Editing a nanobody against a cupin type-2 domain-containing protein

The target, from the Terrabacteria group: MADPRRYQTLDGSTINELLHPKHDRVRGMSIAEATVAAGARTHPHRHRAGEEVYYTLSGEGVLQLGGRQERMQPGSIHLIEPGVDHSVTALADAPLRFLCVTAPPYSHEDTELTSPVEA

The starting binder, a 114-residue nanobody: QVQLVESGGGLVQAEGSLRLSCLVSGDIDIIYALGWYRQAPGKQREFVARIIFDGSIKYADSVRGRFTISKDNSKKTLYLQMGSLQPEDTAVYYCRLRSPGDYWGQGTQVTVSS

Co-folded model of the target and the binder:
Amino acid sequence: MADPRRYQTLDGSTINELLHPKHDRVRGMSIAEATVAAGARTHPHRHRAGEEVYYTLSGEGVLQLGGRQERMQPGSIHLIEPGVDHSVTALADAPLRFLCVTAPPYSHEDTELTSPVEA
Amino acid sequence: QVQLVESGGGLVQAEGSLRLSCLVSGDIDIIYALGWYRQAPGKQREFVARIIFDGSIKYADSVRGRFTISKDNSKKTLYLQMGSLQPEDTAVYYCRLRSPGDYWGQGTQVTVSS
Repeated sequence: MADPRRYQTLDGSTINELLHPKHDRVRGMSIAEATVAAGARTHPHRHRAGEEVYYTLSGEGVLQLGGRQERMQPGSIHLIEPGVDHSVTALADAPLRFLCVTAPPYSHEDTELTSPVEA
Repeated sequence: QVQLVESGGGLVQAEGSLRLSCLVSGDIDIIYALGWYRQAPGKQREFVARIIFDGSIKYADSVRGRFTISKDNSKKTLYLQMGSLQPEDTAVYYCRLRSPGDYWGQGTQVTVSS
């Protein structure tokens, strides 16, 4: 049986929705675990209304956040404000795993993909 | 194609100093970290020092206080200033670049005589 909480993206990212109003009694936020395969990068995107927090569980990587780069390492925490372009790149030596806390709860409708300048 | 080229090695007497350089060239999107590793004959390659892009620096305990890592972004060059050198520091020293990829230079020999 397919698990509606788990998705894979084309670039090797795996999402596991841990808490979401679709499945749970939570109302104001959602929590997911993201896994970015070693050496992979997520597609750049932004959220119109939602603010997001990334809390890194394991691995190392780079968060592209607006016009700057921020280090992701176990225990790091980053706020992504509404409207800010962001993407995550994992180092080649291990997958990067982090929690995504989103308020209001994550929705595809609030999410806009953006394209990187390079190919 | 990314290339790392080390220079500055050589023969030096104990308590002496050397400065190693590593020139980084090629088309690199992200530089996560730049660092130095070394390998003595018959031993595994070991960590010496590194700089993360956020500016944080780490040294191996065996070189702390004696070696200084630095970089010059305009020259795309990583440095290792080695002071108070001892025979135990004799090794081939390698430059390493961590990005989404992992790159190594060919190494430069450092020999410390007693």

The site spans target strands bearing Val62, Arg71 and Thr89, and loops bearing Arg41, Glu60 and Leu91 to Asp93. Numbering is sequential along each chain and follows no antibody scheme. All structures and binding effects here are computed rather than measured, and may be mistaken. Each candidate edits the parent sequence, meaning the best binder so far, and is compared with it.

Candidate 1. Gly101 in CDR3 has no steady hold on the target. With valine in its place, is binding tighter or looser? Result: Far looser, as predicted. No reliable pose emerges, and the contacts do not explain why.

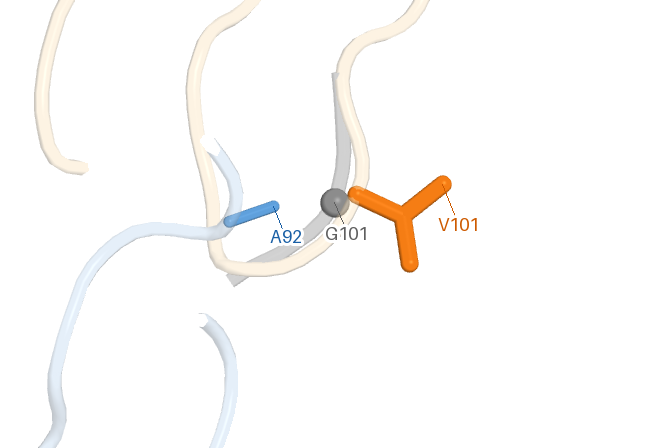
Valine (orange) in place of Gly101 (gray), overlaid on the parent pose near target Ala92 (blue). Dashes in these pictures mark polar contacts in a single prediction; a bond that most other predictions lack is treated as absent in the text.

Candidate 2. Leucine goes in place of Tyr32, tyrosine in place of Phe53 and valine in place of Pro100. The old residues touch target Glu60, Val62 and Thr89, respectively, among others. True or false: binding stays about equal? Result: False; predicted binding is much worse. The pose is uncertain, and no single edit can be blamed.

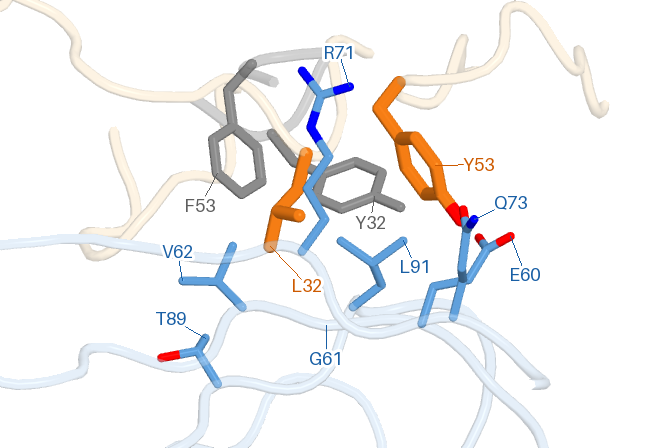
Leucine at 32 and tyrosine at 53, with target Glu60, Val62 and Arg71.

Candidate 3. Phe53 lies against target Val62, Gln69, Glu70 and Arg71. How does alanine in its place affect affinity? Result: Computed affinity falls sharply. The binder finds no convincing placement, probably because a methyl group cannot cover this patch.

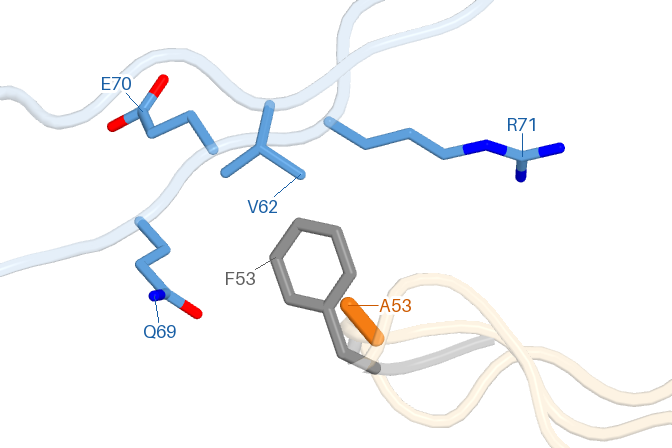
Alanine at 53, overlaid on the parent pose beside target Val62 and Gln69 to Arg71.

Candidate 4. Threonine goes in place of Tyr32, leucine in place of Phe53 and lysine in place of Arg98. The old rings meet target Val62, while the arginine forms salt bridges with target Glu60 and Asp93. Is affinity likely to rise or fall? Result: A large fall is predicted. Without a dependable pose, the cause remains unclear.

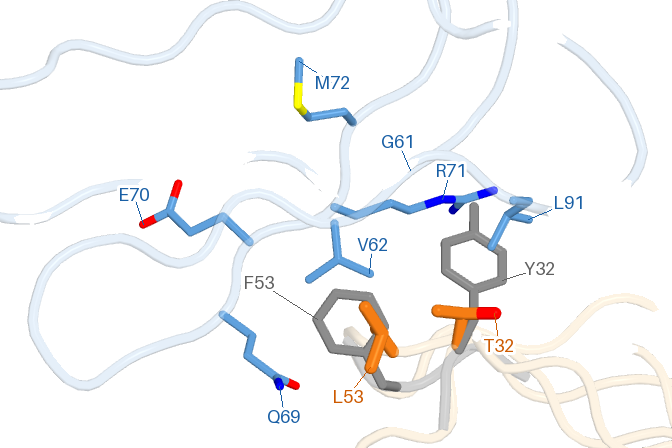
Leucine at 53 and threonine at 32, overlaid on the parent pose near target Val62 and Arg71.

Candidate 5. Leucine goes in place of Ile30, alanine in place of Ser99 and threonine in place of Pro100. Ile30 and Pro100 rest on target Thr89, and Ser99 grazes target Leu91. Does binding tighten or loosen? Result: Modelled binding loosens greatly. The complex is unresolved, though disturbed packing around target Thr89 may contribute.

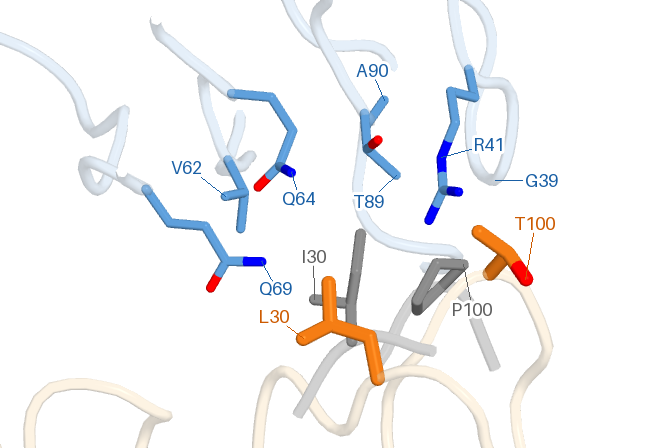
Threonine at 100 and leucine at 30, with target Val62 and Thr89.

Candidate 6. Serine in place of Ile30 and leucine in place of Phe53 alter side chains touching target Thr89 and Val62, respectively. Is it true that binding holds? Result: No; it is predicted to be far weaker. No trustworthy pose shows which edit matters.

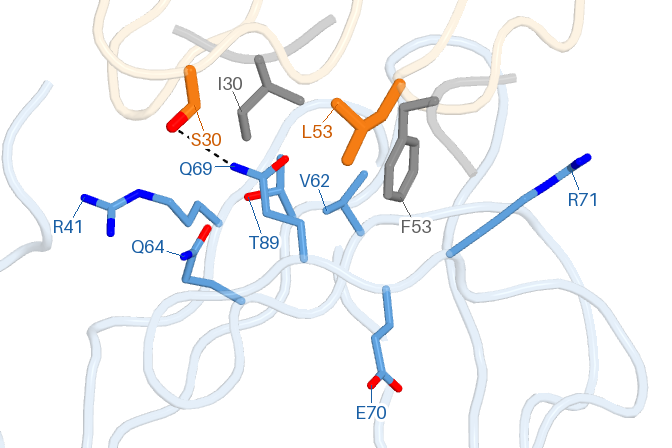
Leucine at 53 and serine at 30, with target Val62, Arg71 and Thr89.

Candidate 7. Arg98 pairs with target Glu60 and Asp93. What does histidine in its place do to affinity? Result: Predicted affinity drops steeply. The pose is uncertain; histidine, shorter and mostly neutral, probably cannot bridge these carboxylates.

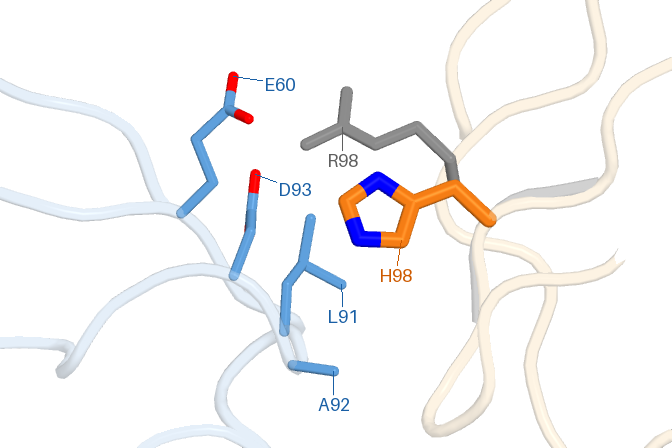
Histidine at 98, overlaid on the parent pose near target Glu60 and Asp93.

Candidate 8. Pro100 sits against target Thr89 and shares a backbone hydrogen bond with target Ala92. Does valine in its place gain or lose affinity? Result: A heavy loss is expected. No clear binding mode appears, perhaps because a branched side chain suits this loop poorly.

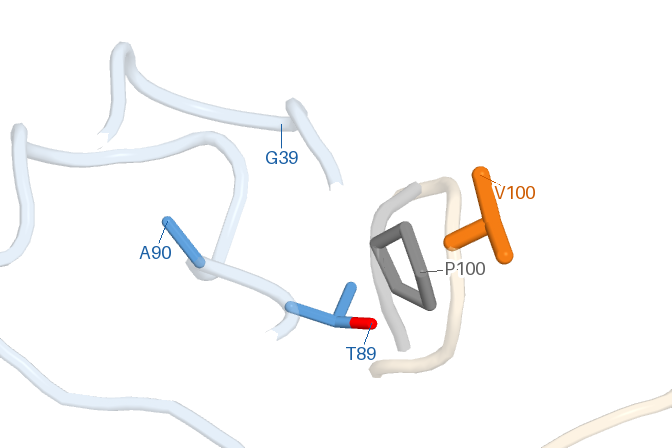
Valine at 100, overlaid on the parent pose near target Gly39 and Thr89.

Candidate 9. Ile52 leans on target Arg71. With tryptophan in its place, is binding tighter or looser? Result: Looser, according to the prediction. The binder cannot be placed reliably, and the indole may be too bulky here.

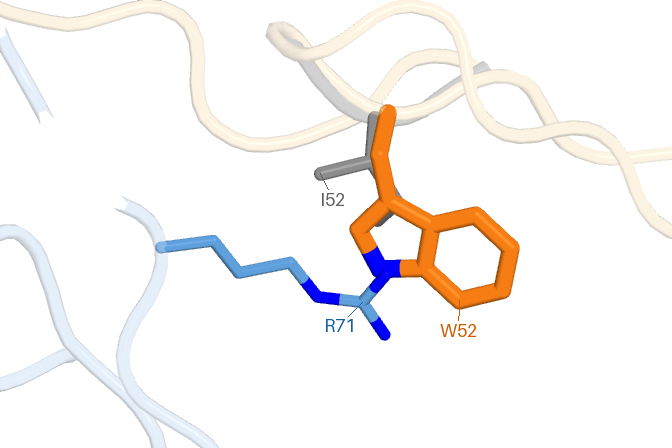
Tryptophan at 52, with target Arg71.

Candidate 10. Tyrosine goes in place of Ile52, leucine in place of Phe53 and aspartate in place of Ser56. All the old residues touch target Arg71, the serine through a hydrogen bond. True or false: binding is about unchanged? Result: False; predicted binding improves, and this becomes the parent sequence. Asp56 forms a salt bridge with target Arg71, Tyr52 lies against that arginine, and Leu53 keeps the phenylalanine's contacts. Binder Ile30 also reaches target Val62, and binder Tyr32 reaches target Gly61. The new charge pair plausibly helps, although no edit is isolated.

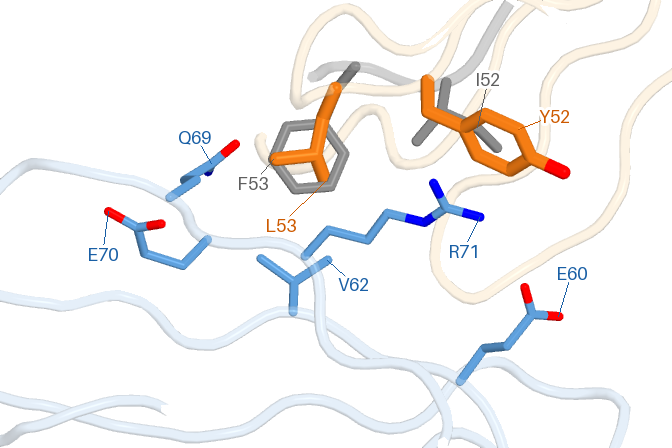
Leucine at 53 and tyrosine at 52, with target Val62 and Arg71.

Candidate 11. Arg50 now has no stable target contact, and Gly101 just brushes target Ala92. How do methionine in place of Arg50 and valine in place of Gly101 affect affinity? Result: Computed affinity increases, and both edits are carried forward. Neither new residue touches the target steadily, so contacts do not explain the gain. Removing a positive charge that began near target Arg71 may help. Valine alone fared badly in candidate 1, so its effect seems to depend on context.

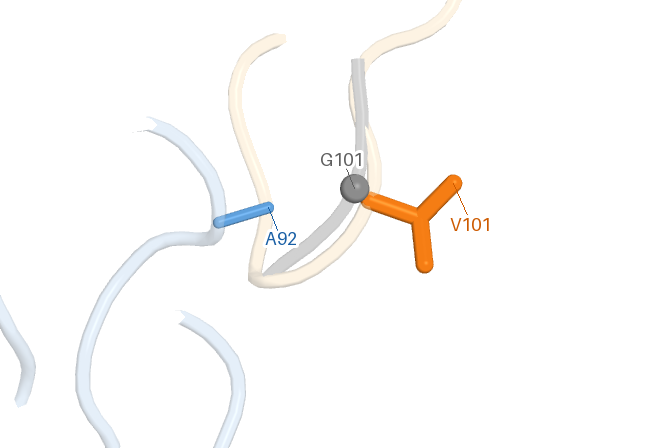
Valine at 101, with target Ala92.

Candidate 12. Glycines go in place of Ile30 and Ser99, and valine in place of Pro100. Ile30 meets target Val62 and Thr89, Ser99 skims target Leu91 and Ala92, and Pro100 holds target Thr89 and Ala92. Is a gain or a loss likely? Result: A loss of affinity is predicted. Gly30 only grazes target Gln69, and Gly99 stays marginal. Val100 touches target Gly39 and Thr89 but lacks the backbone hydrogen bond. Lost packing and a floppier backbone could both contribute.

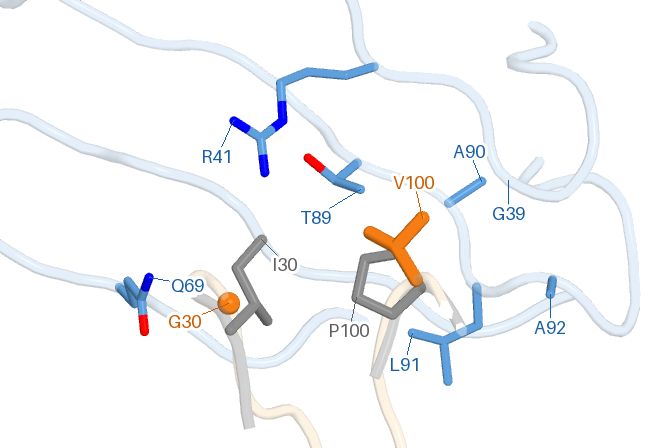
Valine at 100 and glycine at 30, with target Gly39, Gln69 and Thr89.

Candidate 13. Isoleucine goes in place of Tyr32, histidine in place of Tyr52 and phenylalanine in place of Pro100. The tyrosines contact target Arg71, and the proline target Thr89. Is binding tighter or looser? Result: Much looser in the prediction. No credible pose is available to separate the edits.

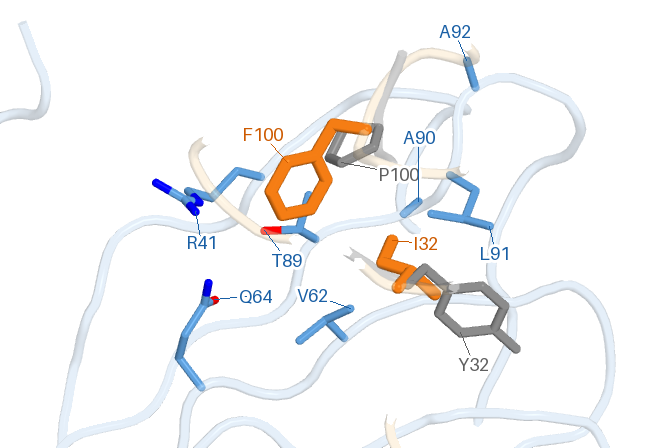
Isoleucine at 32 and phenylalanine at 100, overlaid on the parent pose near target Val62 and Thr89.

Candidate 14. Tyr32 hydrogen-bonds to target Glu60 and Arg71 and nestles against them and target Gly61, Val62 and Leu91. Is it true that histidine in its place binds about equally? Result: No; modelled binding is far worse. The pose becomes doubtful, and the smaller, more polar ring probably fills this surface poorly.

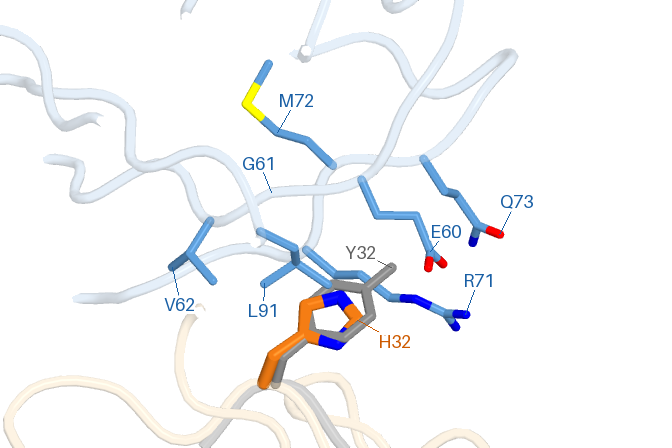
Histidine at 32, with target Glu60, Val62, Arg71 and Leu91.

Candidate 15. Tyr52 rests against target Arg71. What happens to affinity with serine in its place? Result: Predicted affinity decreases greatly. Ser52 still touches that arginine and even hydrogen-bonds to it, but the arginine loses its hydrogen bond with binder Tyr32 and its packing with binder Asp54. A larger side chain may hold it in position for these neighbours.

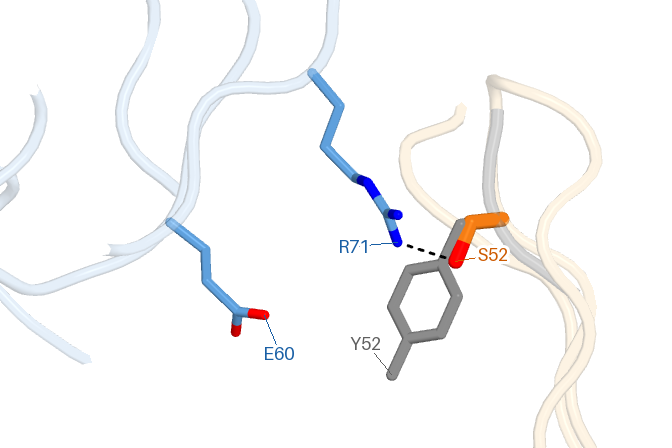
Serine at 52, with target Glu60 and Arg71.

Candidate 16. Pro100 still contacts target Thr89 and the backbone of target Ala92. Does alanine in its place gain or lose affinity? Result: A gain is predicted, and the edit joins the parent sequence. Ala100 sits against target Gly39, while binder Ser99 takes over the backbone hydrogen bond to target Ala92. A small side chain may let the loop settle in a way that valine does not.

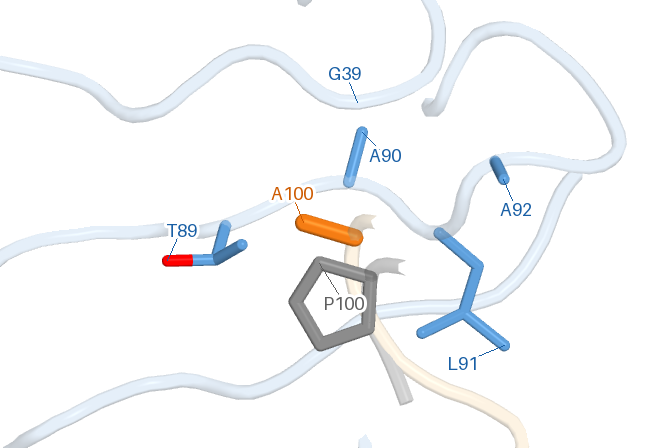
Alanine at 100, with target Gly39, Thr89 and Ala92.

Candidate 17. Arg98 bridges target Glu60 and Asp93 and lies along target Leu91. Does asparagine in its place tighten or loosen binding? Result: Computed binding is far looser. Asn98 loses the salt bridges and scarcely reaches target Leu91, suggesting that length and charge both matter.

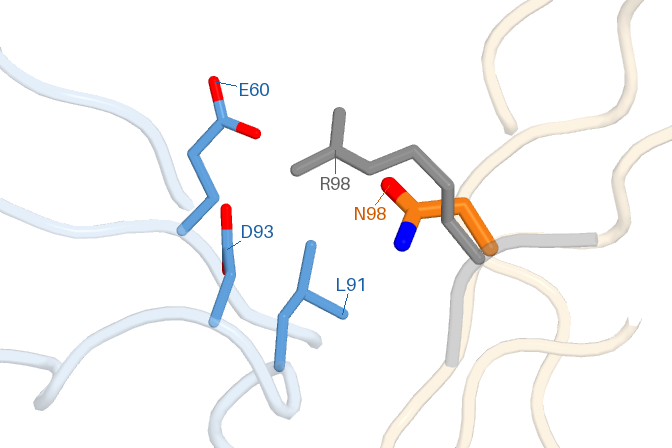
Asparagine at 98, with target Glu60, Leu91 and Asp93.

Candidate 18. Tyrosines go in place of Ile30, which touches target Val62, Gln64 and Thr89, and Arg98, the partner of target Glu60 and Asp93. True or false: binding stays level? Result: False; it is predicted to be much worse. The pose is unreliable, but the loss fits the other replacements of Arg98.

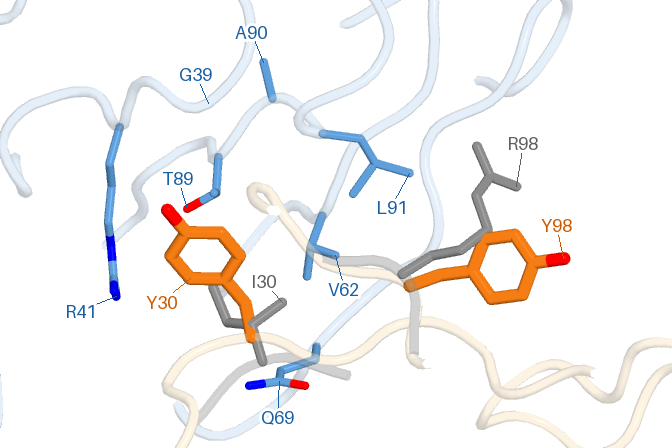
Tyrosines at 30 and 98, overlaid on the parent pose near target Val62, Thr89 and Leu91.

Candidate 19. Asp29 pairs with target Arg41, and its backbone hydrogen-bonds to target Gln69. Tyr32 hydrogen-bonds to target Glu60 and Arg71. How do glutamate in place of Asp29 and phenylalanine in place of Tyr32 affect affinity? Result: No discernible change is predicted, and the parent sequence stays. Glu29 keeps the old contacts and adds a hydrogen bond to target Gln64. Phe32 retains the packing without the hydrogen bonds. The ring may matter more than the hydroxyl, though the edits could offset each other.

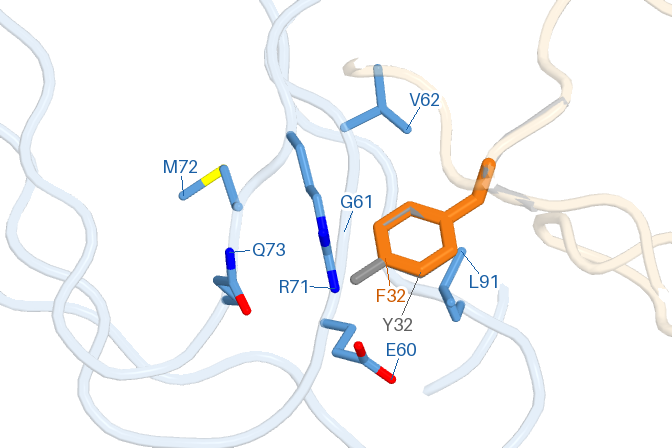
Phenylalanine at 32, with target Glu60, Val62, Arg71 and Leu91.

The best design is candidate 16, predicted to bind far better than the starting nanobody. It carries Met50, Tyr52, Leu53, Asp56, Ala100 and Val101: QVQLVESGGGLVQAEGSLRLSCLVSGDIDIIYALGWYRQAPGKQREFVAMIYLDGDIKYADSVRGRFTISKDNSKKTLYLQMGSLQPEDTAVYYCRLRSAVDYWGQGTQVTVSS

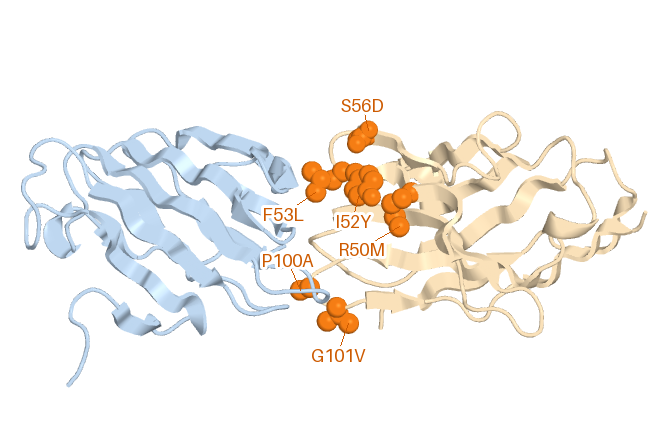
The final complex, with the target pale blue, the binder pale orange and the changed side chains as orange spheres.

The predictions favor a binder that surrounds target Arg71 and pairs with the nearby acidic residues. In CDR1, that means a six-membered aromatic ring at 32, hydrophobic isoleucine at 30 and an acid at 29 facing target Arg41. In CDR2, the favored combination is tyrosine at 52, a sizeable hydrophobic residue such as leucine at 53, and aspartates at 54 and 56 beside target Arg71. In CDR3, it is arginine at 98 for target Glu60 and Asp93, with a small alanine at 100 and a backbone hydrogen bond to target Ala92. Binder Met50 and Val101 are supported only as a pair.

The predictions disfavor histidine at 32, serine or tryptophan at 52, alanine at 53, valine at 100 and giving up Arg98.